# Grease, Acid and a Lysine: Reading a Mixed Surface on a GNAT Acetyltransferase

Some protein surfaces are mostly oily, and some are mostly charged. This one is both at once. Strands and helices expose a patch of greasy side chains, with acids close by on the helices and a lysine on a strand. A binder has to bury oily side chains against the patch without bringing the wrong charge near the acids, and it has to do so with a few short loops.

The target is a GNAT family acetyltransferase from Eubacteriales, possibly one domain of a longer protein. Enzymes of this family typically move an acetyl group from acetyl-CoA onto another molecule. The binder is a nanobody, a single antibody domain that makes most of its contacts through three loops: CDR1, CDR2 and CDR3. Every structure and every outcome here comes from a computer model; no binding has been measured in the laboratory.

Target sequence: MEGITLYSIDYYKKSVFKGSYRGMNFRISKDGDEEGKKLLATAWKGPFILEKTKEEPVTMAFNFSDEGLLEADEWLTKQQKLLCPGVGEE

Starting binder sequence: EVQLVESGGGLVQAGESLRLSCAASGSDFEILLMGWYRQPPGKQREGVAAIFKSGMTMYAESVKGRFAISKANAKNTVYLQMNSLRPEDTAVYYCKVLTRGSTYWGQGTQVTVSS

Modelled complex:
């Protein structure tokens, strides 16, 4: 079963998306194997990348689906208001 | 329902730029996400960039810093500006539009980058 594990690692590397929004940085990635895949959203106060930030990131898991992606959008919108209050509001 | 019209593909040399567009039209729909996926020759389709209704943008690691996604809300159109193109960016690029309850895909546009 070792080939299944290696295949899952490749999916993690290929599925990472990164972005920023109104002072918040975020990352969306796949987590888990093919049968238990989840969509992980991670958010933290910018401007540094996750590997260099001193800010404490927050993470939430969603179903690996278009619906889960839309739920992640809603969650990230709320995190932006919490992490970066007042930034970009006009 | 929603119809997607993609344009802007073509053949370019490495280091050059190209801009894709995708216009969504139809009746009584709300766009929650617009984005671009690509399928390189002999490989699986992969995400490239997306922009949410909120304006949040995200990019695959391989294109961040080179590609820029934007939208024109009045036209329901998403754009992908592709700068510093490399041969490995060669693929069929697909527009994706998410509405509440439905996902729509464009027909795809070929982008070929030669050295």
């Amino acid at each position: 079963m070792e080939g299944i594990t290696l295949y899952s690692i490749d999916y993690y590397k290929k599925s990472v998306f990164k972005g920023s929004y109104r002072g918040m940085n975020f990352r969306i990635s796949k987590d888990g194997d093919e049968e238990g895949k989840k969509l992980l959203a991670t958010a933290w106060k910018g401007p540094f990348i996750l590997e260099k930030t001193k800010e404490e990131p927050v993470t939430m898991a969603f179903n690996f689906s278009d619906e889960g992606l839309l739920e992640a959008d809603e969650w990230l919108t709320k995190q932006q208001k919490l992490l970066c209050p007042g930034v970009g509001e006009e | 329902e929603v119809q997607l019209v993609e344009s802007g593909g073509g053949l370019v040399q490495a280091g050059e730029s190209l801009r894709l567009s995708c216009a969504a039209s139809g009746s009584d729909f709300e766009i929650l996400l617009m984005g671009w996926y690509r399928q390189p020759p002999g490989k699986q389709r992969e995400g490239v960039a997306a922009i949410f209704k909120s304006g949040m943008t995200m990019y695959a690691e391989s294109v961040k810093g080179r590609f820029a996604i934007s939208k024109a809300n009045a036209k329901n159109t998403v754009y992908l500006q592709m700068n510093s193109l490399r041969p490995e960016d060669t693929a069929v690029y697909y527009c994706k539009v998410l509405t509440r309850g439905s996902t729509y895909w464009g027909q795809g546009t070929q982008v070929t980058v030669s050295s």

Residues are counted straight along each chain, not by an antibody numbering scheme.

## The surface and the starting binder

On the target, Phe17, Phe26 and Ile28 lie in strands, while Leu69, Leu70 and Leu76 lie in helices. Asp66, Asp73 and Glu74 supply negative charge, and Lys18 supplies positive charge.

In the starting model, the binder's Leu32 and Leu33 in CDR1 cover the target's Leu70 and Leu69. CDR2 spans the strands and the helix with Phe52, Met56 and Met58. In CDR3, the binder's Lys96 forms a salt bridge with the target's Asp66, next to Leu98. The binder's Glu61 pairs with the target's Lys18.

Each trial alters the parent sequence, meaning the best design so far. Changes are carried forward only when the result is predicted to bind better.

## CDR3 beside Asp66

Trial 1. What happens if a leucine in CDR3 becomes an acid, L98D?

Prediction: L98D is predicted to bind far worse, so the parent sequence stays as it was. The binder's Leu98 had rested against the target's Asp66 and Leu70. With aspartate there, the model finds no dependable placement for the complex. A likely reason is that the new negative charge sits close to Asp66, which is also negative.

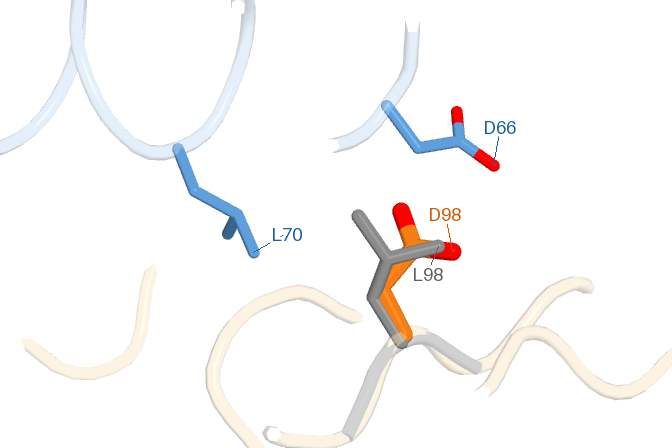
L98D laid onto the earlier design's pose, with the old side chain in gray, the new one in orange and the target's Asp66 and Leu70 in blue. Only one of the repeated predictions is pictured each time, with dashes for its possible hydrogen bonds; the description keeps to bonds found in a majority of the models.

## CDR2 across the strands and the helix

Trial 2. Can a methionine late in CDR2 be traded for a smaller, more polar residue, M58T?

Prediction: this change is expected to weaken binding greatly, and it is not kept. The binder's Met58 had covered the target's Phe17, Phe26, Ile28 and Leu69, an entirely oily set of neighbors. Threonine leaves the model without a trustworthy pose, perhaps because it is too short and too polar to replace that oily contact.

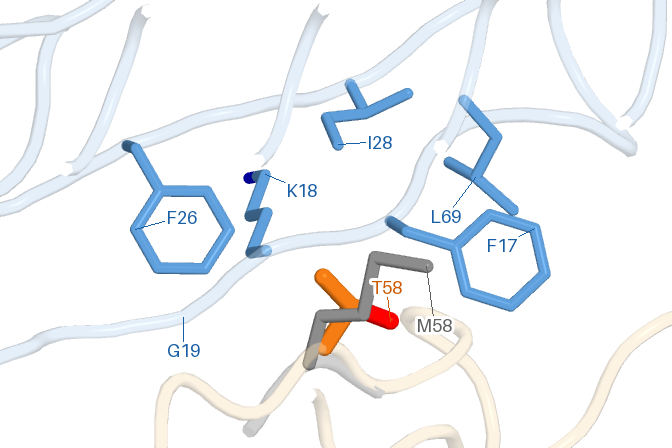
M58T laid onto the earlier design's pose, near the target's Phe17, Phe26, Ile28 and Leu69.

Trial 3. What if three CDR2 residues change together: F52L, M56R and M58T?

Prediction: the trio is predicted to bind far worse, and the parent sequence is unchanged. Phe52 had touched the target's Leu69 and Asp73. Met56 had covered Tyr21, Phe26, Leu76 and Thr77, and Met58 had its four oily neighbors. None of these contacts can be relied on in the new model. M58T did similar damage alone, so it may account for much of the loss, but this trial cannot divide the blame among the three.

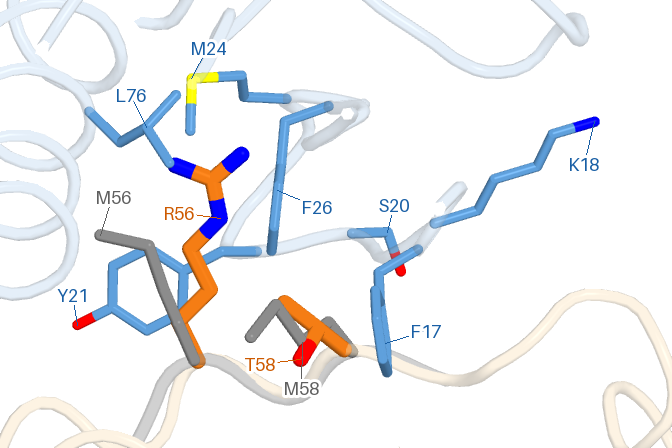
M56R and M58T laid onto the earlier design's pose, near the target's Phe17, Tyr21, Phe26 and Leu76.

Trial 4. What if one CDR2 residue turns polar while two CDR3 residues change slightly: F52N, G101S and T103S?

Prediction: the combination is predicted to bind better, and all three changes enter the parent sequence. The binder's Asn52 now hydrogen-bonds to the target's Asp73, where Phe52 had only rested against it and Leu69. Ser103 keeps the hydrogen bond that Thr103 made to Asp66, and position 101 has no steady contact before or after. There are costs: Ser54 loses its hydrogen bond to Asp73, and Met56 loses Thr77. A polar residue beside an acid is a plausible source of the gain, but the three changes were not tested apart.

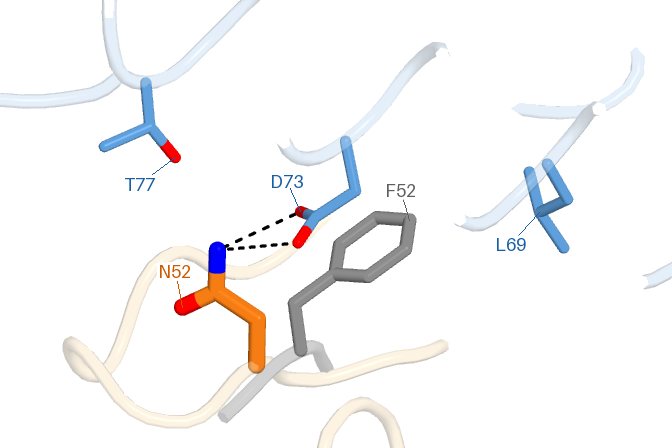
F52N near the target's Leu69, Asp73 and Thr77.

Trial 5. With those changes in place, could position 58 carry a long, positively charged side chain, M58R?

Prediction: far weaker binding is expected, and the change is dropped. Met58 in this parent sequence covers the target's Phe17 and Phe26. Arginine has the length to reach them, but the model no longer holds a reliable pose. The likely problem is a charge placed against two oily rings.

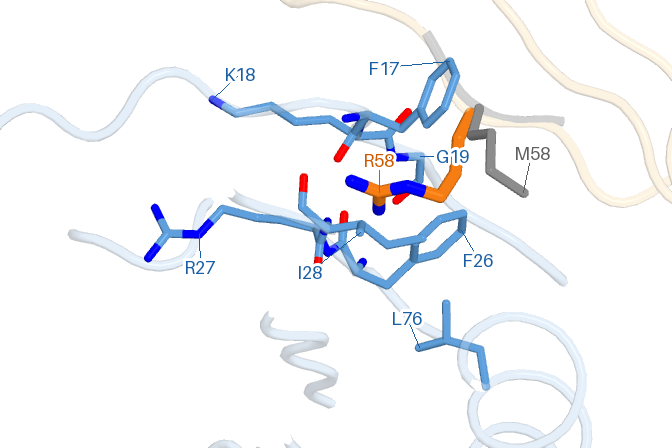
M58R laid onto the earlier design's pose, near the target's Phe17, Lys18, Phe26 and Ile28.

Trial 6. What do three changes around the edges of CDR2 do together: A50R, T57A and Y59V?

Prediction: this set is predicted to bind far worse, and none of it is kept. The binder's Ala50 and Thr57 had made only glancing contact, the first with the target's Phe17 and the second with Gly19, Ser20 and Phe26. Tyr59 had paired with Lys18, backbone to backbone. The new model gives no dependable view of any of them. A50R is the most drastic swap, small and neutral to large and charged, but nothing here isolates it.

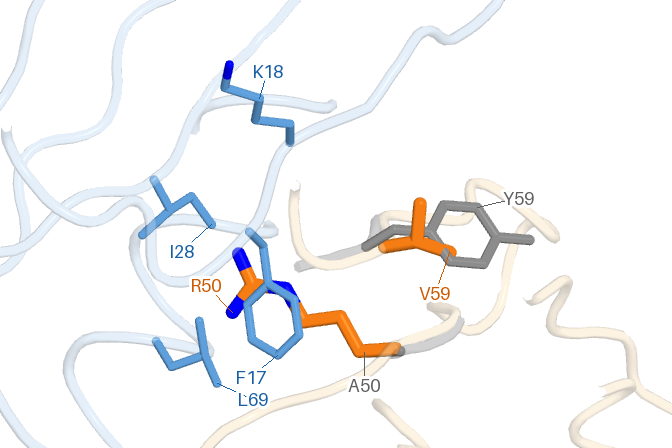
A50R and Y59V laid onto the earlier design's pose, near the target's Phe17, Lys18, Ile28 and Leu69.

Trial 7. Would an aromatic ring with a hydroxyl group serve at position 52, N52Y?

Prediction: N52Y is predicted to bind far worse, so asparagine stays. Asn52 had both touched the target's Asp73 and hydrogen-bonded to it, and with tyrosine the model loses its grip on the pose. Tyrosine's bulk may be a poor fit, but the starting design held phenylalanine here, so the contacts do not fully explain the size of the drop.

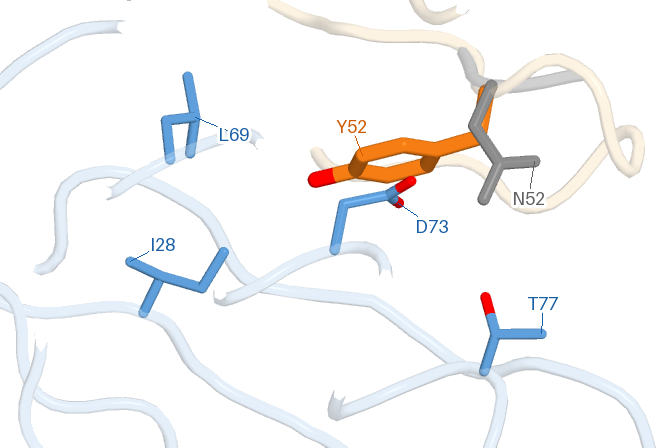
N52Y laid onto the earlier design's pose, near the target's Ile28, Leu69, Asp73 and Thr77.

Trial 8. How does arginine do at position 56 by itself, M56R?

Prediction: binding is modelled as far worse, and the parent sequence keeps its methionine. Met56 had covered the target's Tyr21, Phe26 and Leu76. Arginine leaves no pose worth trusting, probably because a charged group is a poor substitute for an oily one among these neighbors.

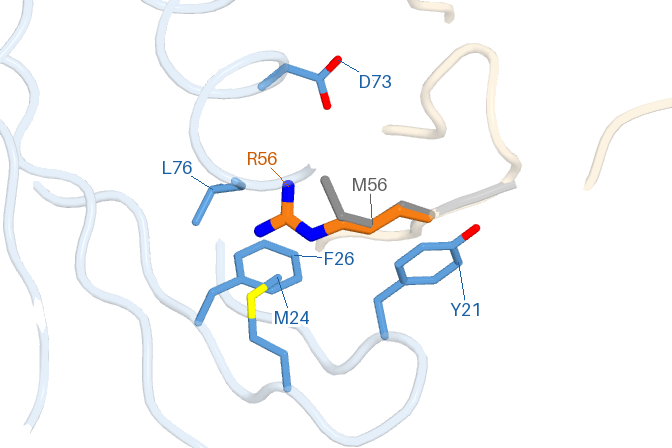
M56R laid onto the earlier design's pose, near the target's Tyr21, Phe26, Asp73 and Leu76.

Trial 9. What if charge and size change at three places in CDR2 and CDR3: N52R, Y59D and S103N?

Prediction: the three together are predicted to bind far worse, and all are set aside. Asn52 had bonded to the target's Asp73, Tyr59 had paired with Lys18 through the backbone, and Ser103 had bonded to Asp66. On charge alone, arginine near Asp73 and aspartate near Lys18 might look attractive, yet the model finds no steady arrangement. The contacts do not say why, or which change matters most.

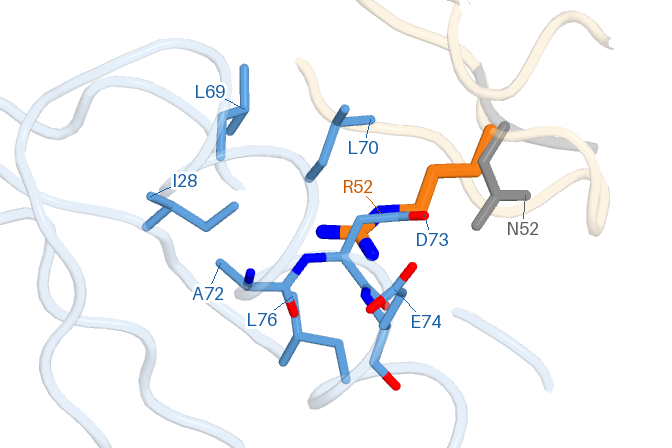
N52R laid onto the earlier design's pose, near the target's Leu69, Asp73, Glu74 and Leu76.

Trial 10. Asparagine and aspartate are almost the same size, so does N52D make a difference?

Prediction: N52D is expected to bind far worse, and it is not carried forward. Asn52 had hydrogen-bonded to the target's Asp73, and that contact can no longer be placed with confidence. Since the shape hardly changes, the simplest inference is repulsion between two negative charges.

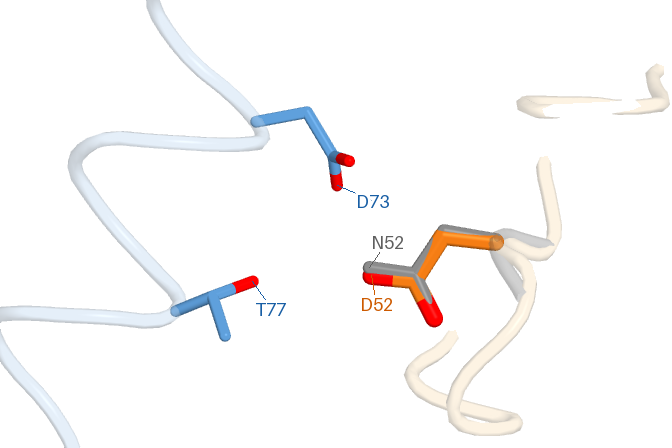
N52D laid onto the earlier design's pose, near the target's Asp73 and Thr77.

## CDR1 over Leu69

Trial 11. Can a CDR1 leucine shrink to a small polar residue, L33S?

Prediction: L33S is predicted to bind far worse, and Leu33 remains. This leucine had covered the target's Leu69, one oily side chain against another. With serine the modelled complex loses its definition, likely because serine is too small and too polar to fill the same role.

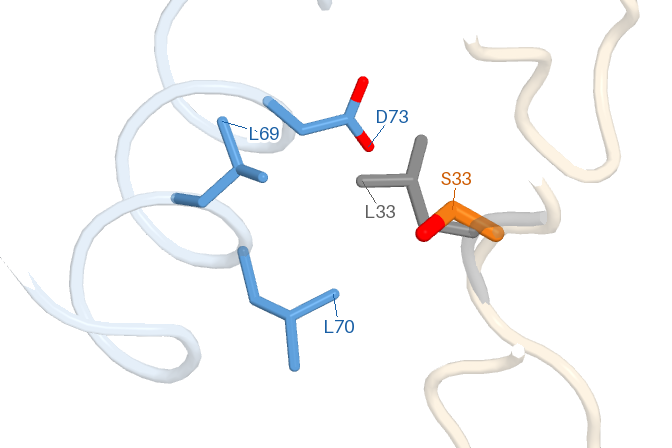
L33S laid onto the earlier design's pose, near the target's Leu69, Leu70 and Asp73.

## CDR2 from position 54 to position 58

Trial 12. What does a large aromatic residue do in place of a small serine, S54Y?

Prediction: S54Y is predicted to bind better, and it joins the parent sequence. The hydrogen bond from the binder's backbone at position 54 to the target's Tyr21 is kept. The new side chain also rests against Thr77, which Ser54 did not. The extra contact surface of the larger side chain is a reasonable explanation for the gain.

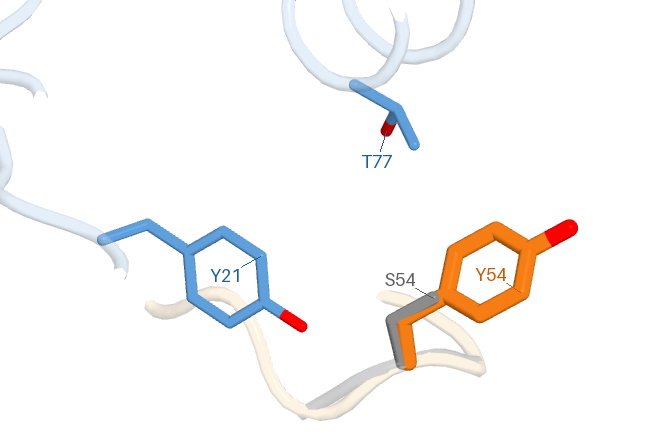
S54Y near the target's Tyr21 and Thr77.

Trial 13. Is another oily residue good enough at position 56, M56I?

Prediction: the model expects far worse binding, and the parent sequence keeps Met56. The methionine had covered the target's Tyr21, Phe26 and Leu76, and the isoleucine version has no pose to rely on. Both residues are oily, so the difference may lie in shape: isoleucine is shorter and branched, methionine long and flexible.

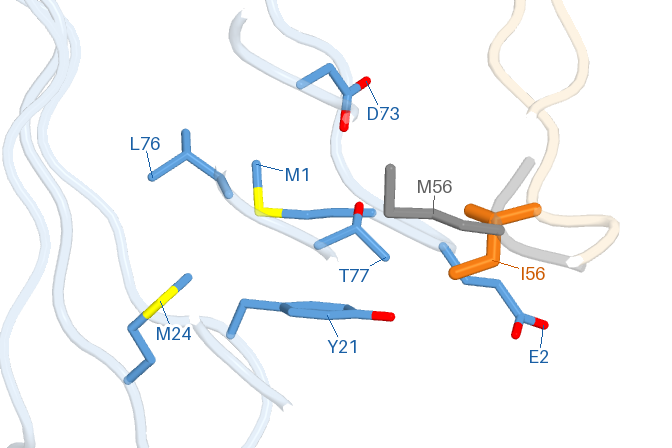
M56I near the target's Tyr21, Met24, Asp73, Leu76 and Thr77.

Trial 14. What if position 54 returns to serine while two other residues change: Y54S, M58N and S102G?

Prediction: the combination is predicted to bind far worse, and none of it is kept. Tyr54 had touched the target's Thr77, Met58 had covered Phe17 and Phe26, and Ser102 had no steady contact. Y54S alone would only restore the previous parent sequence, which had a usable modelled pose. Suspicion therefore falls on the other two changes, and polar asparagine against oily rings is a natural candidate, though it was not isolated.

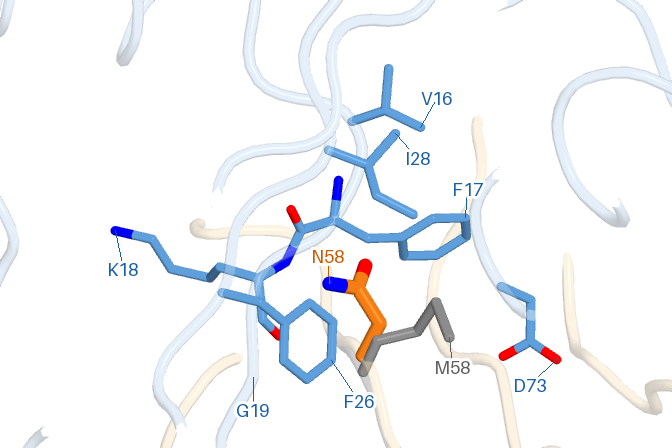
M58N laid onto the earlier design's pose, near the target's Phe17, Lys18, Phe26 and Ile28.

Trial 15. Does threonine at position 58 fare differently now that the surrounding loop has changed, M58T?

Prediction: M58T is again predicted to bind far worse, and Met58 stays. The methionine's contacts with the target's Phe17 and Phe26 cannot be recovered in the model. As before, threonine's smaller size and greater polarity are the likely reason.

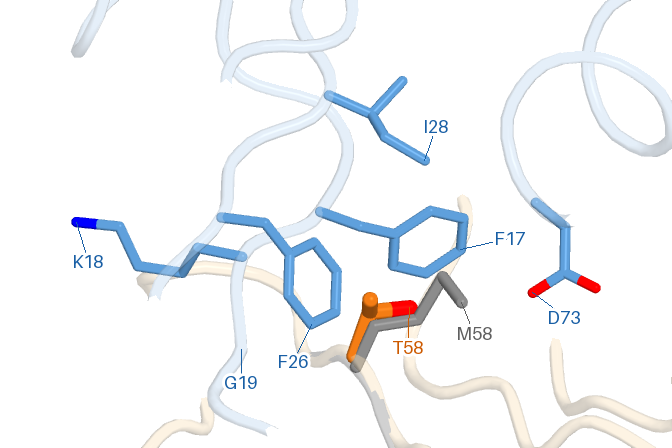
M58T laid onto the earlier design's pose, near the target's Phe17, Phe26, Ile28 and Asp73.

Trial 16. Does tyrosine at position 52 fit better with Tyr54 nearby, N52Y?

Prediction: no improvement appears; binding is predicted to be far worse, and Asn52 stays. Its hydrogen bond to the target's Asp73 is once more lost from view, along with a dependable pose. Added bulk may again be the trouble, with the same doubt as before.

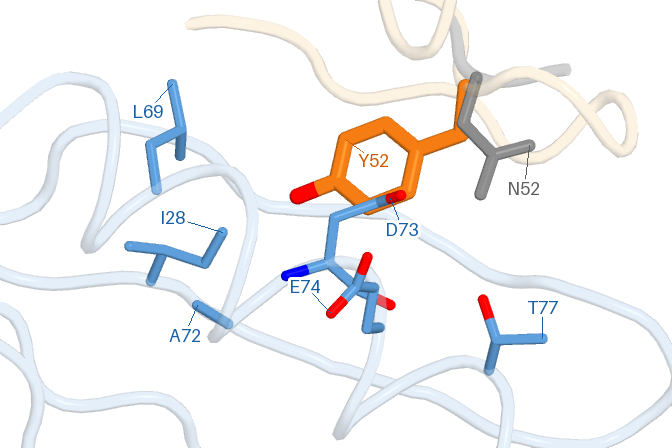
N52Y laid onto the earlier design's pose, near the target's Leu69, Asp73, Glu74 and Thr77.

Trial 17. Could histidine, a ring that is also polar, take over at position 56, M56H?

Prediction: M56H is predicted to bind far worse, and it is not adopted. Met56's cover over the target's Tyr21, Phe26 and Leu76 has no reliable replacement in the model. Histidine's polarity is a likely handicap among these neighbors.

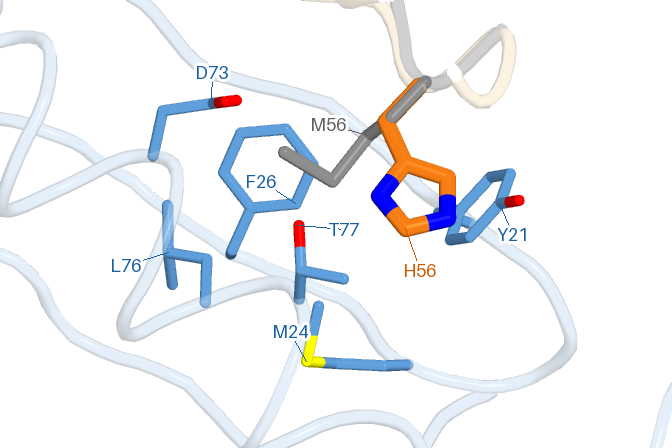
M56H laid onto the earlier design's pose, near the target's Tyr21, Phe26, Asp73 and Leu76.

## The final design

The best design is the parent sequence after trial 12, which carries F52N, G101S, T103S and S54Y. It is predicted to bind far better than the starting binder, though the model is only moderately confident in its interface.

Final binder sequence: EVQLVESGGGLVQAGESLRLSCAASGSDFEILLMGWYRQPPGKQREGVAAINKYGMTMYAESVKGRFAISKANAKNTVYLQMNSLRPEDTAVYYCKVLTRSSSYWGQGTQVTVSS

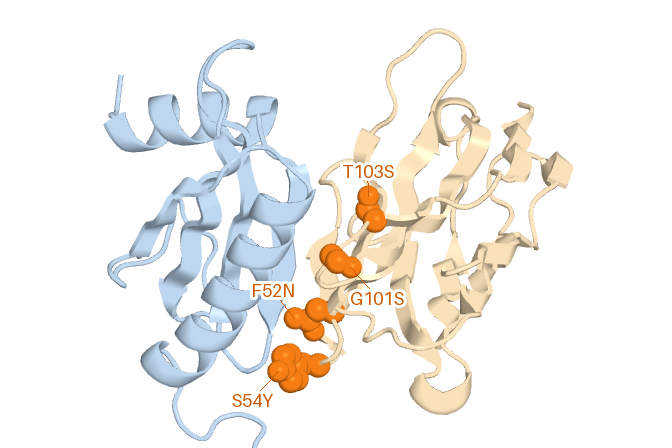
The whole final complex, with the target in pale blue, the binder in pale orange and the side chains that differ from the start as orange spheres.

## What this target wants from a binder

The predictions favor oily side chains over the oily patch. Met56, set against the target's Tyr21, Phe26 and Leu76, is the most demanding position: arginine, isoleucine and histidine are each predicted to fail there alone. Met58, over Phe17 and Phe26, also looks essential. Threonine and arginine fail there alone, and asparagine fails as part of a set. In CDR1, Leu33 over Leu69 is favored over serine.

Near the acids, the predictions favor neutral polar groups and warn against added negative charge. Asn52 suits Asp73, while aspartate and tyrosine do not. Leucine and arginine were tried at 52 only in combinations, so their own effects remain open. Leu98, beside Asp66 and Leu70, should not become aspartate. Serine at 103 keeps a hydrogen bond to Asp66, but its share of the gain in trial 4 is unknown.

Position 54 rewards size: tyrosine is predicted to beat serine, keeping the backbone bond to Tyr21 and adding contact with Thr77.

Several contacts in the final model were never tested by changing them. The binder's Leu32 covers Leu70, Lys96 pairs with Asp66, Arg100 with Glu74, and Glu61 with Lys18. Their opposite charges and matched oily surfaces make them sensible to keep. Tyr59, which meets Lys18 through its backbone, was changed only alongside other residues, so its side chain's role is unsettled.

For a next design, then, the predictions favor holding the two methionines and Leu33 fixed, keeping new acids away from Asp66 and Asp73, and looking for gains where a larger side chain can add contact without disturbing what is already in place.